# Mutations at a minibinder's interface with a universal stress protein

Target, a universal stress protein from Pseudomonadota: MYKRILVAIDGSDTSRHAFDAALALAKEHGAELQPFYVVENAAIYYNVPGYDPSVLRDQLVAQGNALAADFTKLMQAAGVKGATVMSEASSINDVSTLILDGAKAFGADLLVLGTHGRRGFRRLVLGSIAEQCVRHATLPVLLIPAAAHTDADQDL

Starting minibinder, 94 residues: QSLAEQAAAVETPEDLLELVREFLRKVDEELAKTKSPEKRKLLRALSFVLKEMEKKVEEIMNDPEDEAENEDLYHVLKRKSKALIQIFDNQKAQ

Co-folded model of the target and the binder:
Amino acid sequence: MYKRILVAIDGSDTSRHAFDAALALAKEHGAELQPFYVVENAAIYYNVPGYDPSVLRDQLVAQGNALAADFTKLMQAAGVKGATVMSEASSINDVSTLILDGAKAFGADLLVLGTHGRRGFRRLVLGSIAEQCVRHATLPVLLIPAAAHTDADQDL
Amino acid sequence: QSLAEQAAAVETPEDLLELVREFLRKVDEELAKTKSPEKRKLLRALSFVLKEMEKKVEEIMNDPEDEAENEDLYHVLKRKSKALIQIFDNQKAQ
């Protein structure tokens, strides 16, 4: 069924669950998997006078490259073809567009996203990034909820 | 408790606010004792960004109107905190 799967990742535990699900699905279908990592540079989001953004940006990009290499190693260990792609966002508003453009450039036939359910907010909330991806997607989207405590799953 | 350990334990915006404030305190302590111009430049940049992050976390806690946008911002700020802690810890090791 699916042959080219893109999974959006950000280094969080929630995105790790999405990656694990996408990896299992890719292995089952013999699909190519492309983790898509968006780097969120704090300096770009906060244009601050007297601040030199290149020092923090370069270190954040280096951290993102290391994370991307780790995901590629996990795929190799599982025998799944593909490589992680990294893209840099200048604004949080660009993230959903970057993910959808990445899916198009990869020729994805499935987009996998994590969602965040948090005890602190007392309910499951679909983040605006995932909502925008679903709203504008032209391909199937699979949403993977965060791993939840048993009580949270029951929603008492 | 190290900043990295505290960051791993963050589960709520309140936890995140405590982390950012503790991080700011540690950055200011290091700045007070560091004489290297290059390290001071980095520590001042961290202090400034962390103060902006503190304001954003407070906005999340005080403005429940857009839960979807607040959820995204919370996770962005949590990830940024972890990344900035690594930068801070690395400069201390030098």
């Amino acid at each position: 069924m699916y042959k080219r799967i893109l999974v959006a990742i950000d280094g969080s535990d929630t995105s790790r669950h999405a990656f694990d699900a996408a990896l299992a699905l890719a292995k089952e279908h013999g699909a190519e998997l492309q983790p898509f990592y968006v780097v969120e540079n704090a300096a770009i989001y906060y244009n601050v006078p007297g601040y030199d953004p290149s020092v923090l940006r370069d270190q954040l990009v280096a951290q993102g490259n290391a994370l991307a290499a780790d995901f590629t190693k996990l795929m190799q260990a599982a025998g799944v073809k593909g490589a992680t792609v990294m893209s840099e966002a200048s604004s949080i508003n660009d993230v959903s567009t970057l993910i959808l453009d990445g899916a198009k450039a990869f020729g994805a036939d499935l987009l996998v996203l994590g969602t965040h359910g948090r005890r602190g907010f007392r309910r499951l909330v679909l983040g605006s990034i995932a909502e925008q991806c679903v709203r504008h997607a032209t391909l199937p989207v699979l949403l993977i909820p965060a791993a939840a405590h048993t009580d949270a799953d029951q929603d008492l | 408790q190290s900043l990295a350990e505290q960051a791993a334990a963050v589960e709520t915006p309140e936890d995140l606010l405590e982390l950012v404030r503790e991080f700011l305190r540690k950055v200011d302590e290091e700045l007070a004792k560091t004489k290297s111009p290059e390290k001071r430049k980095l520590l001042r940049a961290l202090s400034f960004v962390l103060k902006e992050m503190e304001k954003k976390v407070e906005e999340i806690m005080n403005d429940p109107e857009d839960e979807a946008e607040n959820e995204d911002l919370y996770h962005v700020l949590k990830r940024k905190s972890k990344a900035l802690i690594q930068i801070f810890d690395n400069q201390k090791a030098q």

Binder helices 3 and 4 cover the site, which includes a largely hydrophobic patch (target Ala42, Tyr45, Val55 and Leu56), the acidic Asp10 and Glu40, and the Gly127–Ile129 segment. Nothing here was assayed: all structures and effects on binding are model predictions.

Each trial mutates the template, the best design so far, initially the starting sequence. Three-letter names denote target residues unless assigned to the binder.

## The Val55–Gln59 surface

Trial 1 changes lysine 41 to arginine and isoleucine 87 to tyrosine. The lysine grazes Asp52, and the isoleucine rests on Gln59. In silico, affinity falls far below the template's. No reliable pose emerges; either larger side chain might crowd the interface.

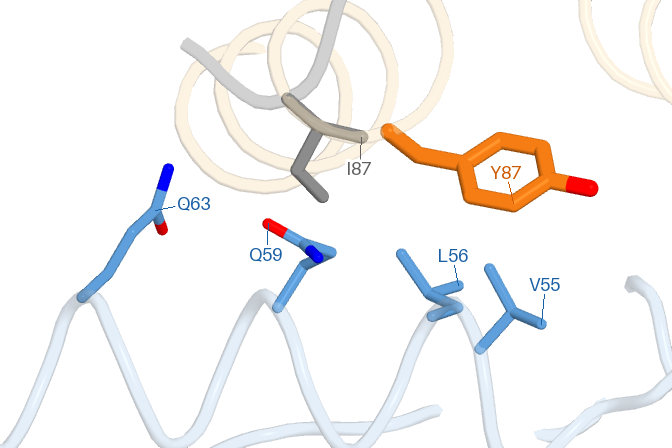
Isoleucine 87 to tyrosine beside Val55, Leu56, Gln59 and Gln63, with the old side chain gray, the new one orange and target residues blue. Each close-up shows one of several predicted models, with close polar atoms joined by dashes; some don't hold up in repeat predictions, and the text doesn't count them.

Trial 2 changes leucine 42 to isoleucine and leucine 46 to tyrosine, residues that lie against Val55 and Leu56, respectively. One would expect this variant to bind more weakly than the template. Its placement is uncertain, perhaps because this aliphatic patch accommodates the new shapes poorly.

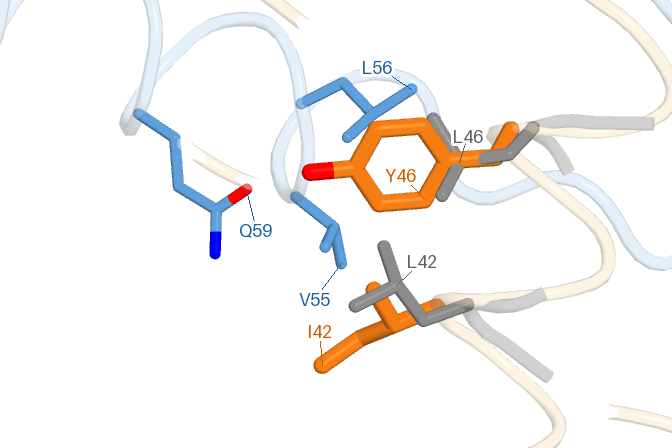
Leucine 42 to isoleucine and leucine 46 to tyrosine near Val55, Leu56 and Gln59.

## Helix 4 from Ser128 to Ala42

Trial 3 changes histidine 75, which lies against His116, to glutamate. Given this mutation, the binder is predicted to bind about as well as before. The pose shifts, but glutamate still meets His116, suggesting that the ring is dispensable.

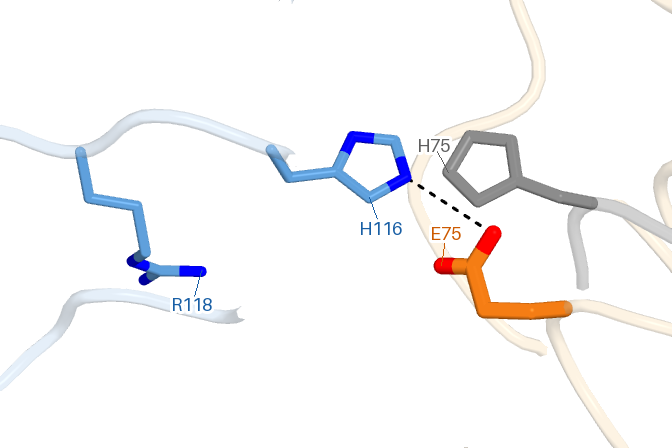
Histidine 75 to glutamate near His116 and Arg118.

Trial 4 changes glutamate 69, which brushes Ser128, to aspartate. With aspartate in place, the modelled target is engaged about as well as by the template. The shorter acid makes no lasting contact, so the original probably contributes little.

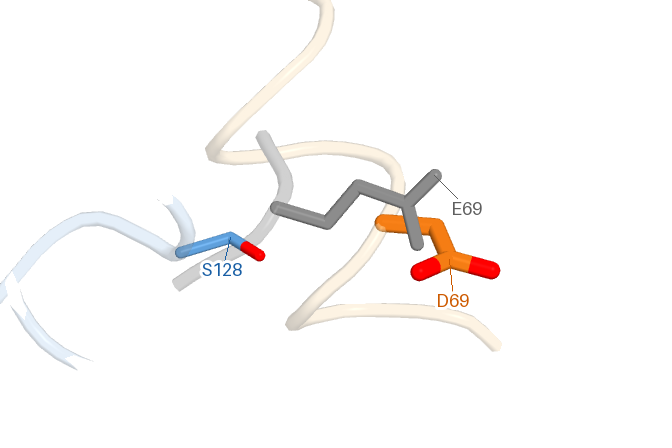
Glutamate 69 to aspartate near Ser128.

Trial 5 changes valine 76 to alanine and lysine 80 to methionine. The valine contacts Glu40 and Ile92, the lysine Ala42 and Tyr45. Computed affinity improves, and this variant becomes the template. Alanine retains Ile92, while methionine reaches Glu40, Ala42 and Leu60. An uncharged chain may be easier to bury here than lysine, although the two mutations are not separated.

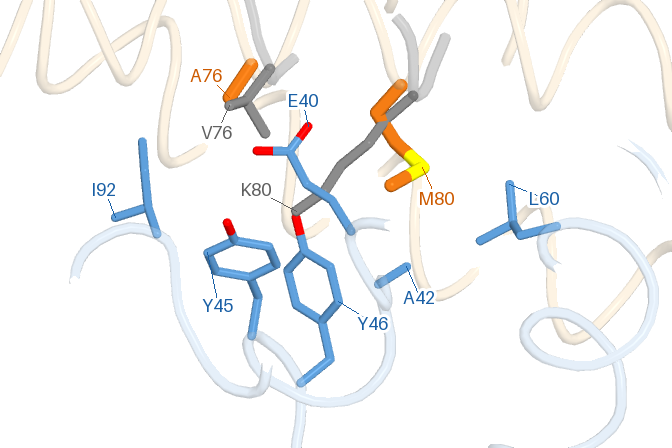
Lysine 80 to methionine and valine 76 to alanine among Glu40, Ala42, Tyr45, Tyr46, Leu60 and Ile92.

## Around Tyr46, Ile92 and the 116–129 segment

Trial 6 changes leucine 46 to alanine and glutamate 52 to glutamine. The leucine sits on Leu56, and the glutamate skims Tyr46. One would expect binding about as tight as the template's. Neither replacement holds a contact, so leucine 46 appears nonessential.

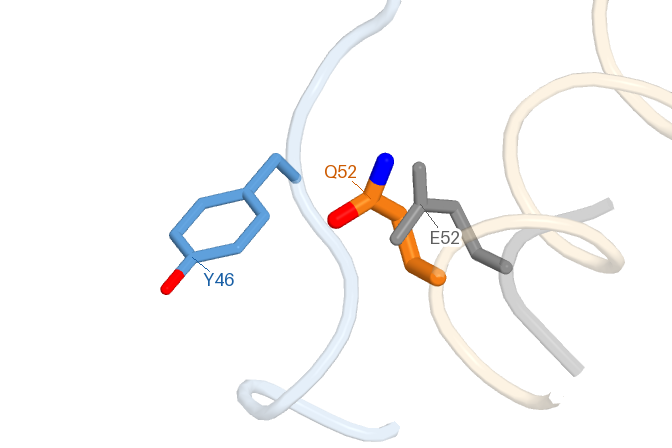
Glutamate 52 to glutamine beside Tyr46.

Trial 7 changes glutamate 71, lightly touching Val125, to glutamine. This variant is expected to bind much as the template does. Glutamine has no stable partner, and the pose moves. Packing gained at Ala42 and Tyr45 may offset losses at Val48, Asp10 and the Ser128 backbone.

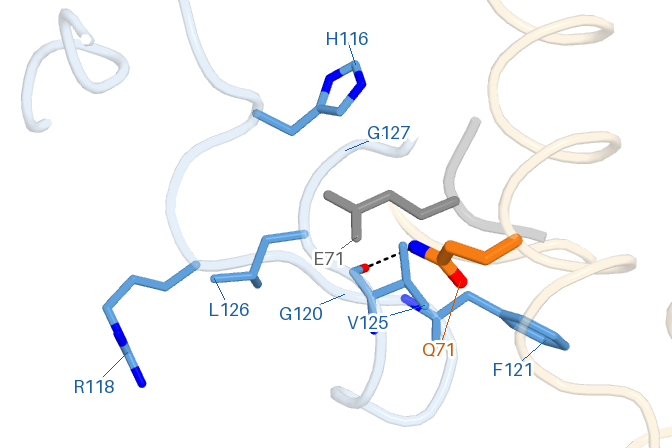
Glutamate 71 to glutamine near His116, Arg118, Phe121 and Val125.

Trial 8 changes glutamate 52 to valine and aspartate 72 to alanine. The glutamate grazes Tyr46; the aspartate hydrogen-bonds to the Ser128 side chain and the backbone of Ser128 and Ile129. The target is predicted to be engaged about equally well. Valine packs against Tyr46, while alanine only brushes Ile92 and Ser128. Either the new packing compensates, or the lost bonds barely repay the cost of stripping water from aspartate.

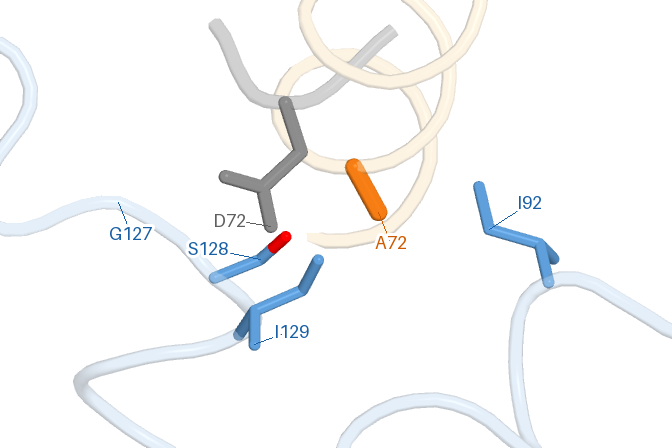
Aspartate 72 to alanine near Ile92, Gly127, Ser128 and Ile129.

Trial 9 changes alanine 76, which contacts Ile92, to leucine. In silico, affinity is on par with the template's. Leucine reaches Glu40 as well, suggesting room for a larger group but little reward for filling it.

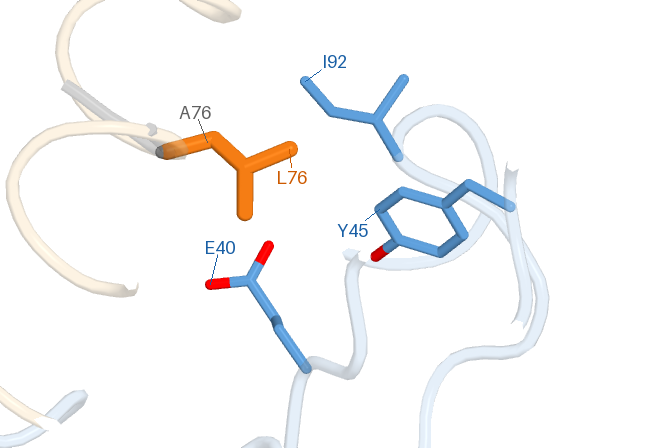
Alanine 76 to leucine among Glu40, Tyr45 and Ile92.

Trial 10 changes methionine 53 to arginine and glutamate 67 to phenylalanine. Neither original residue consistently touches the target. One would expect this variant to bind far more weakly. No dependable pose results, so contacts cannot explain the loss; a charge near the hydrophobic patch or a disturbed binder fold is possible.

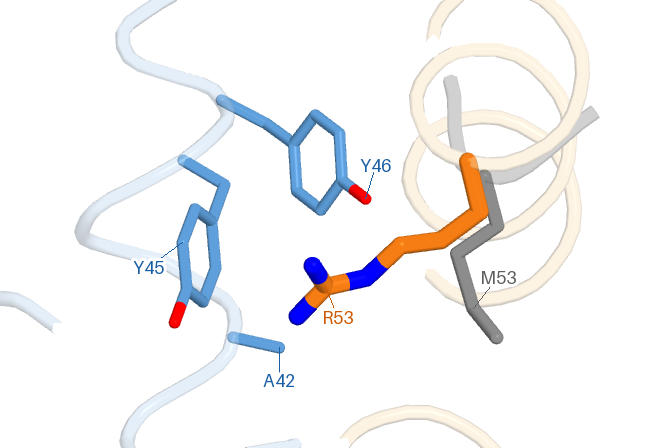
Methionine 53 to arginine near Ala42, Tyr45 and Tyr46, with the variant superimposed on the template's pose.

Trial 11 changes histidine 75 to glutamine and methionine 80 to lysine. The histidine meets His116, and the methionine lies among Glu40, Ala42 and Leu60. Given these mutations, the binder is predicted to bind worse. Glutamine preserves the His116 contact, but lysine scarcely reaches Ala42, and binder Lys41 leaves Val55. Together with trial 5, this points toward methionine at 80, though glutamine may share responsibility.

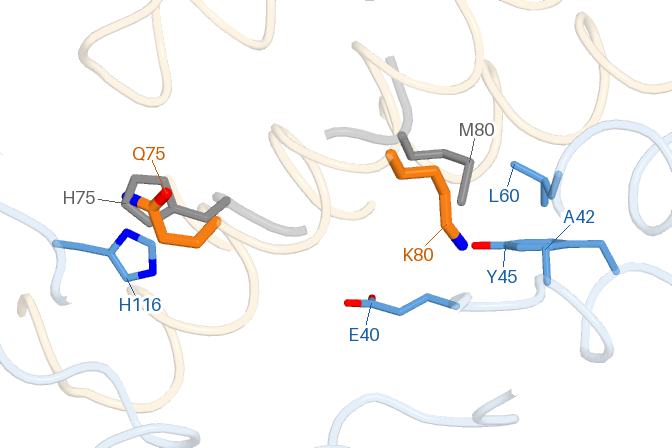
Methionine 80 to lysine and histidine 75 to glutamine with Glu40, Ala42, Tyr45, Leu60 and His116.

Trial 12 changes glutamate 11 to glutamine and methionine 53 to valine. The glutamate, in a loop, forms a salt bridge with Arg119; the methionine has no regular partner. Modelled engagement of the target is about unchanged. Neither replacement makes steady contact, the pose shifts, and binder Asp72 loses its bond to the Ser128 backbone. The salt bridge seems expendable, as exposed ones often are.

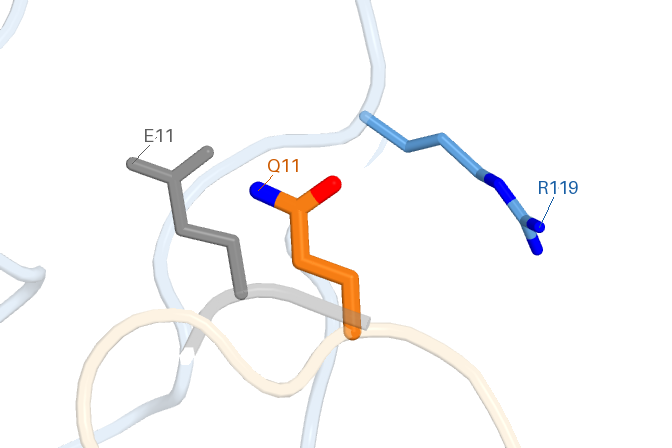
Glutamate 11 to glutamine beside Arg119.

## Helix 3 along Tyr45–Leu56

Trial 13 changes lysine 41 to asparagine and leucine 42 to serine. The lysine pairs with Asp52 and rests on Val55, while the leucine grazes Val55 and Leu56. Computed affinity declines relative to the template. Both replacements only skim Tyr51, serine also brushing Gln59. The pose shifts, and binder Ala45, Phe48 and Val49 lose packing on Leu56 or Tyr51. Short polar groups probably cover this surface poorly.

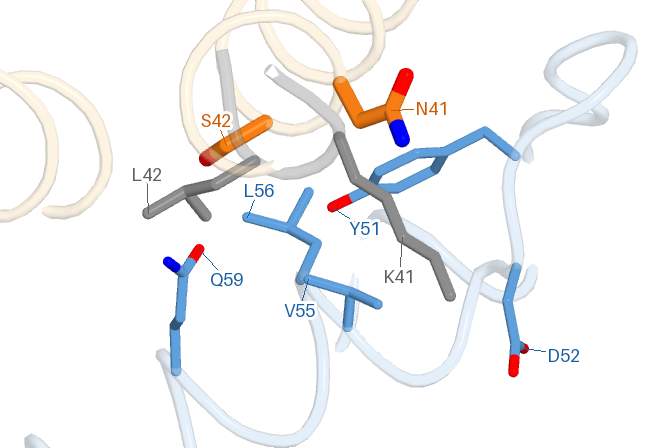
Lysine 41 to asparagine and leucine 42 to serine near Tyr51, Asp52, Val55, Leu56 and Gln59.

Trial 14 changes glutamate 52, in slight contact with Tyr46, to glycine. One would expect tighter binding, and the variant becomes the template. Glycine itself hardly touches Tyr45 and Tyr46, but binder Val49, Met53 and Tyr74 gain packing on Ala42, Tyr45 and Phe121, respectively. Since glutamine and valine brought no gain in their paired trials, removing the side chain may matter more than removing the charge, letting the helix settle closer.

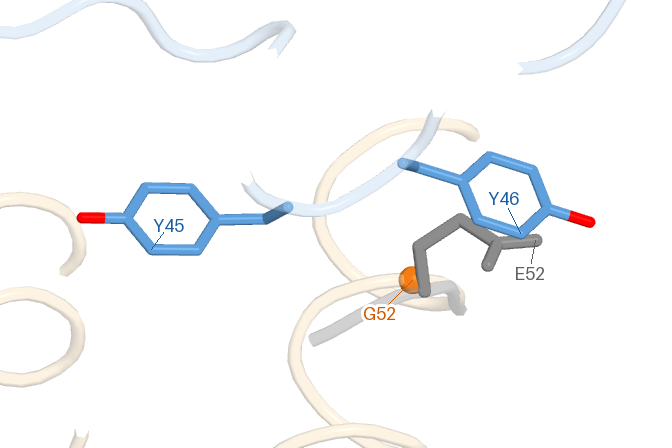
Glutamate 52 to glycine beside Tyr45 and Tyr46.

## Helix 4 from Glu131 to Gln63

Trial 15 changes alanine 68, which lightly touches Val125 through Ser128, to tyrosine. The binder is predicted to bind better, and the mutation joins the template. Tyrosine packs on Leu124 and Glu131, although binder Gln86 loses packing on Gln63. The ring plausibly covers surface beyond alanine's reach.

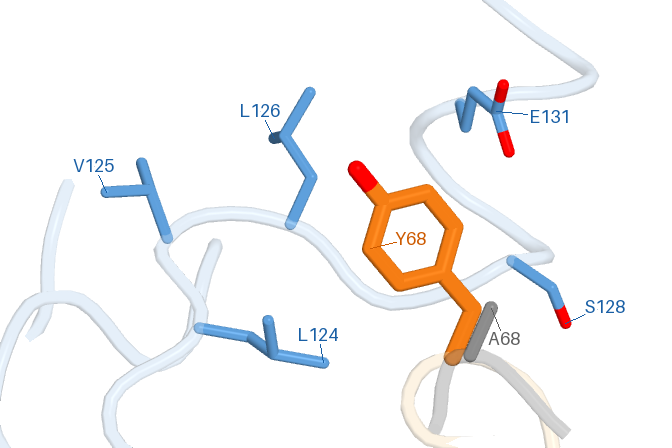
Alanine 68 to tyrosine near Leu124, Val125, Leu126, Ser128 and Glu131.

Trial 16 changes aspartate 72 to methionine and histidine 75 to glutamate. The aspartate lies along Gly127–Ile129, hydrogen-bonding to Ser128 and Ile129, and the histidine contacts His116. With both mutations, the target is engaged better in the model, and both are carried forward. Methionine packs on Asn93 and Ser128, while glutamate takes over hydrogen bonding to the Ser128 side chain and backbone. Binder Ala45 gains Val55, and binder Arg79 loses its salt bridge to Asp10. Glutamate alone made little difference on the starting design, so it may help only once aspartate vacates the site.

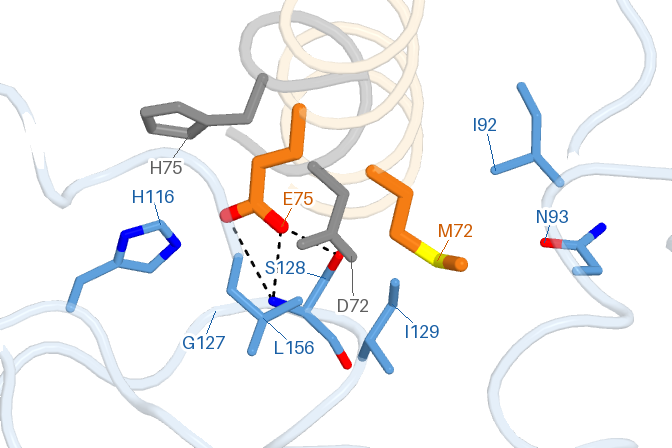
Aspartate 72 to methionine and histidine 75 to glutamate among Ile92, Asn93, His116 and Gly127–Ile129.

Trial 17 changes isoleucine 87, now against Gln59 and Leu60, to tyrosine. In silico, affinity drops sharply. Tyrosine contacts Leu56 and Gln59, with a backbone hydrogen bond to Gln63. Helix 4 gains contacts at Asn41 and Tyr46, but binder Leu46, Phe48 and Val49 lose theirs with Leu56, Tyr46 and Ala42. The ring may wedge helix 3 away, which could also account for trial 1.

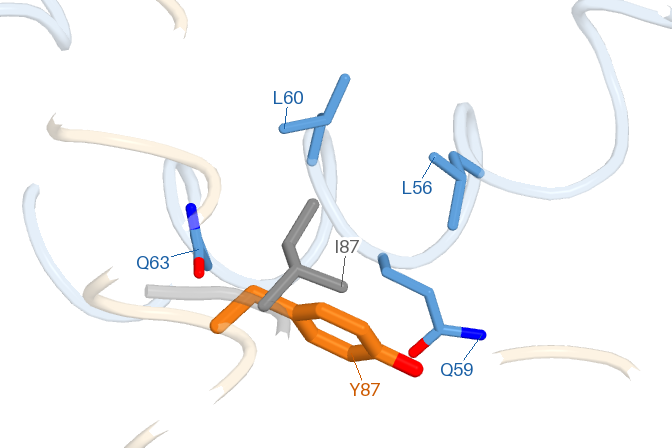
Isoleucine 87 to tyrosine among Leu56, Gln59, Leu60 and Gln63.

Trial 18 changes alanine 83, whose backbone hydrogen-bonds to Gln63, to lysine. One would expect about the same affinity as the template's. Lysine keeps that bond, forms a salt bridge with Glu40 and packs on Leu60, while binder Val49 gains Tyr46. Desolvating and immobilizing the long chain may cancel these gains.

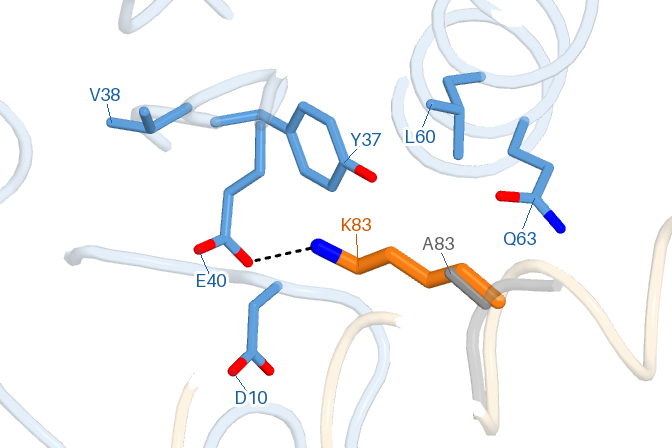
Alanine 83 to lysine near Asp10, Glu40, Leu60 and Gln63.

## The resulting interface

The best design, from trial 16, has this sequence: QSLAEQAAAVETPEDLLELVREFLRKVDEELAKTKSPEKRKLLRALSFVLKGMEKKVEEIMNDPEDEYENEMLYEALKRMSKALIQIFDNQKAQ

It differs from the start at binder Gly52, Tyr68, Met72, Glu75, Ala76 and Met80. Its predicted binding is far better, and its interface is modelled with confidence.

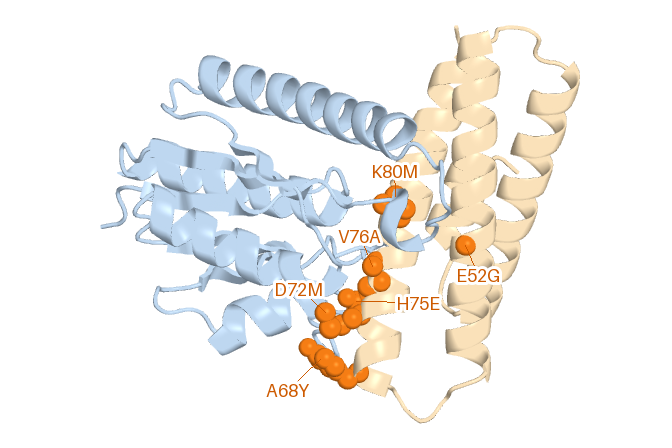
The final complex, with the target pale blue, the binder pale orange and side chains that differ from the start as orange spheres.

The predictions favor a nonpolar core, with binder Ala45, Val49, Met53, Leu77, Met80 and Leu84 covering Ala42, Tyr45, Val55, Leu56 and Leu60. Glycine suits position 52, and either alanine or leucine serves at 76, against Ile92. Near Ser128, they favor methionine at 72 paired with a hydrogen-bonding glutamate at 75, and tyrosine at 68, which in the final model bonds to Gln132. Binder Arg79 and Gln86 supply polar contacts to Glu40 and Gln63, while salt bridges from positions 11 and 83 offer little.

The predictions argue most clearly against tyrosine in place of the compact isoleucine at 87. From paired mutations, they also caution against lysine at 80, short polar residues at 41 and 42, isoleucine 42 with tyrosine 46, and arginine 53 with phenylalanine 67.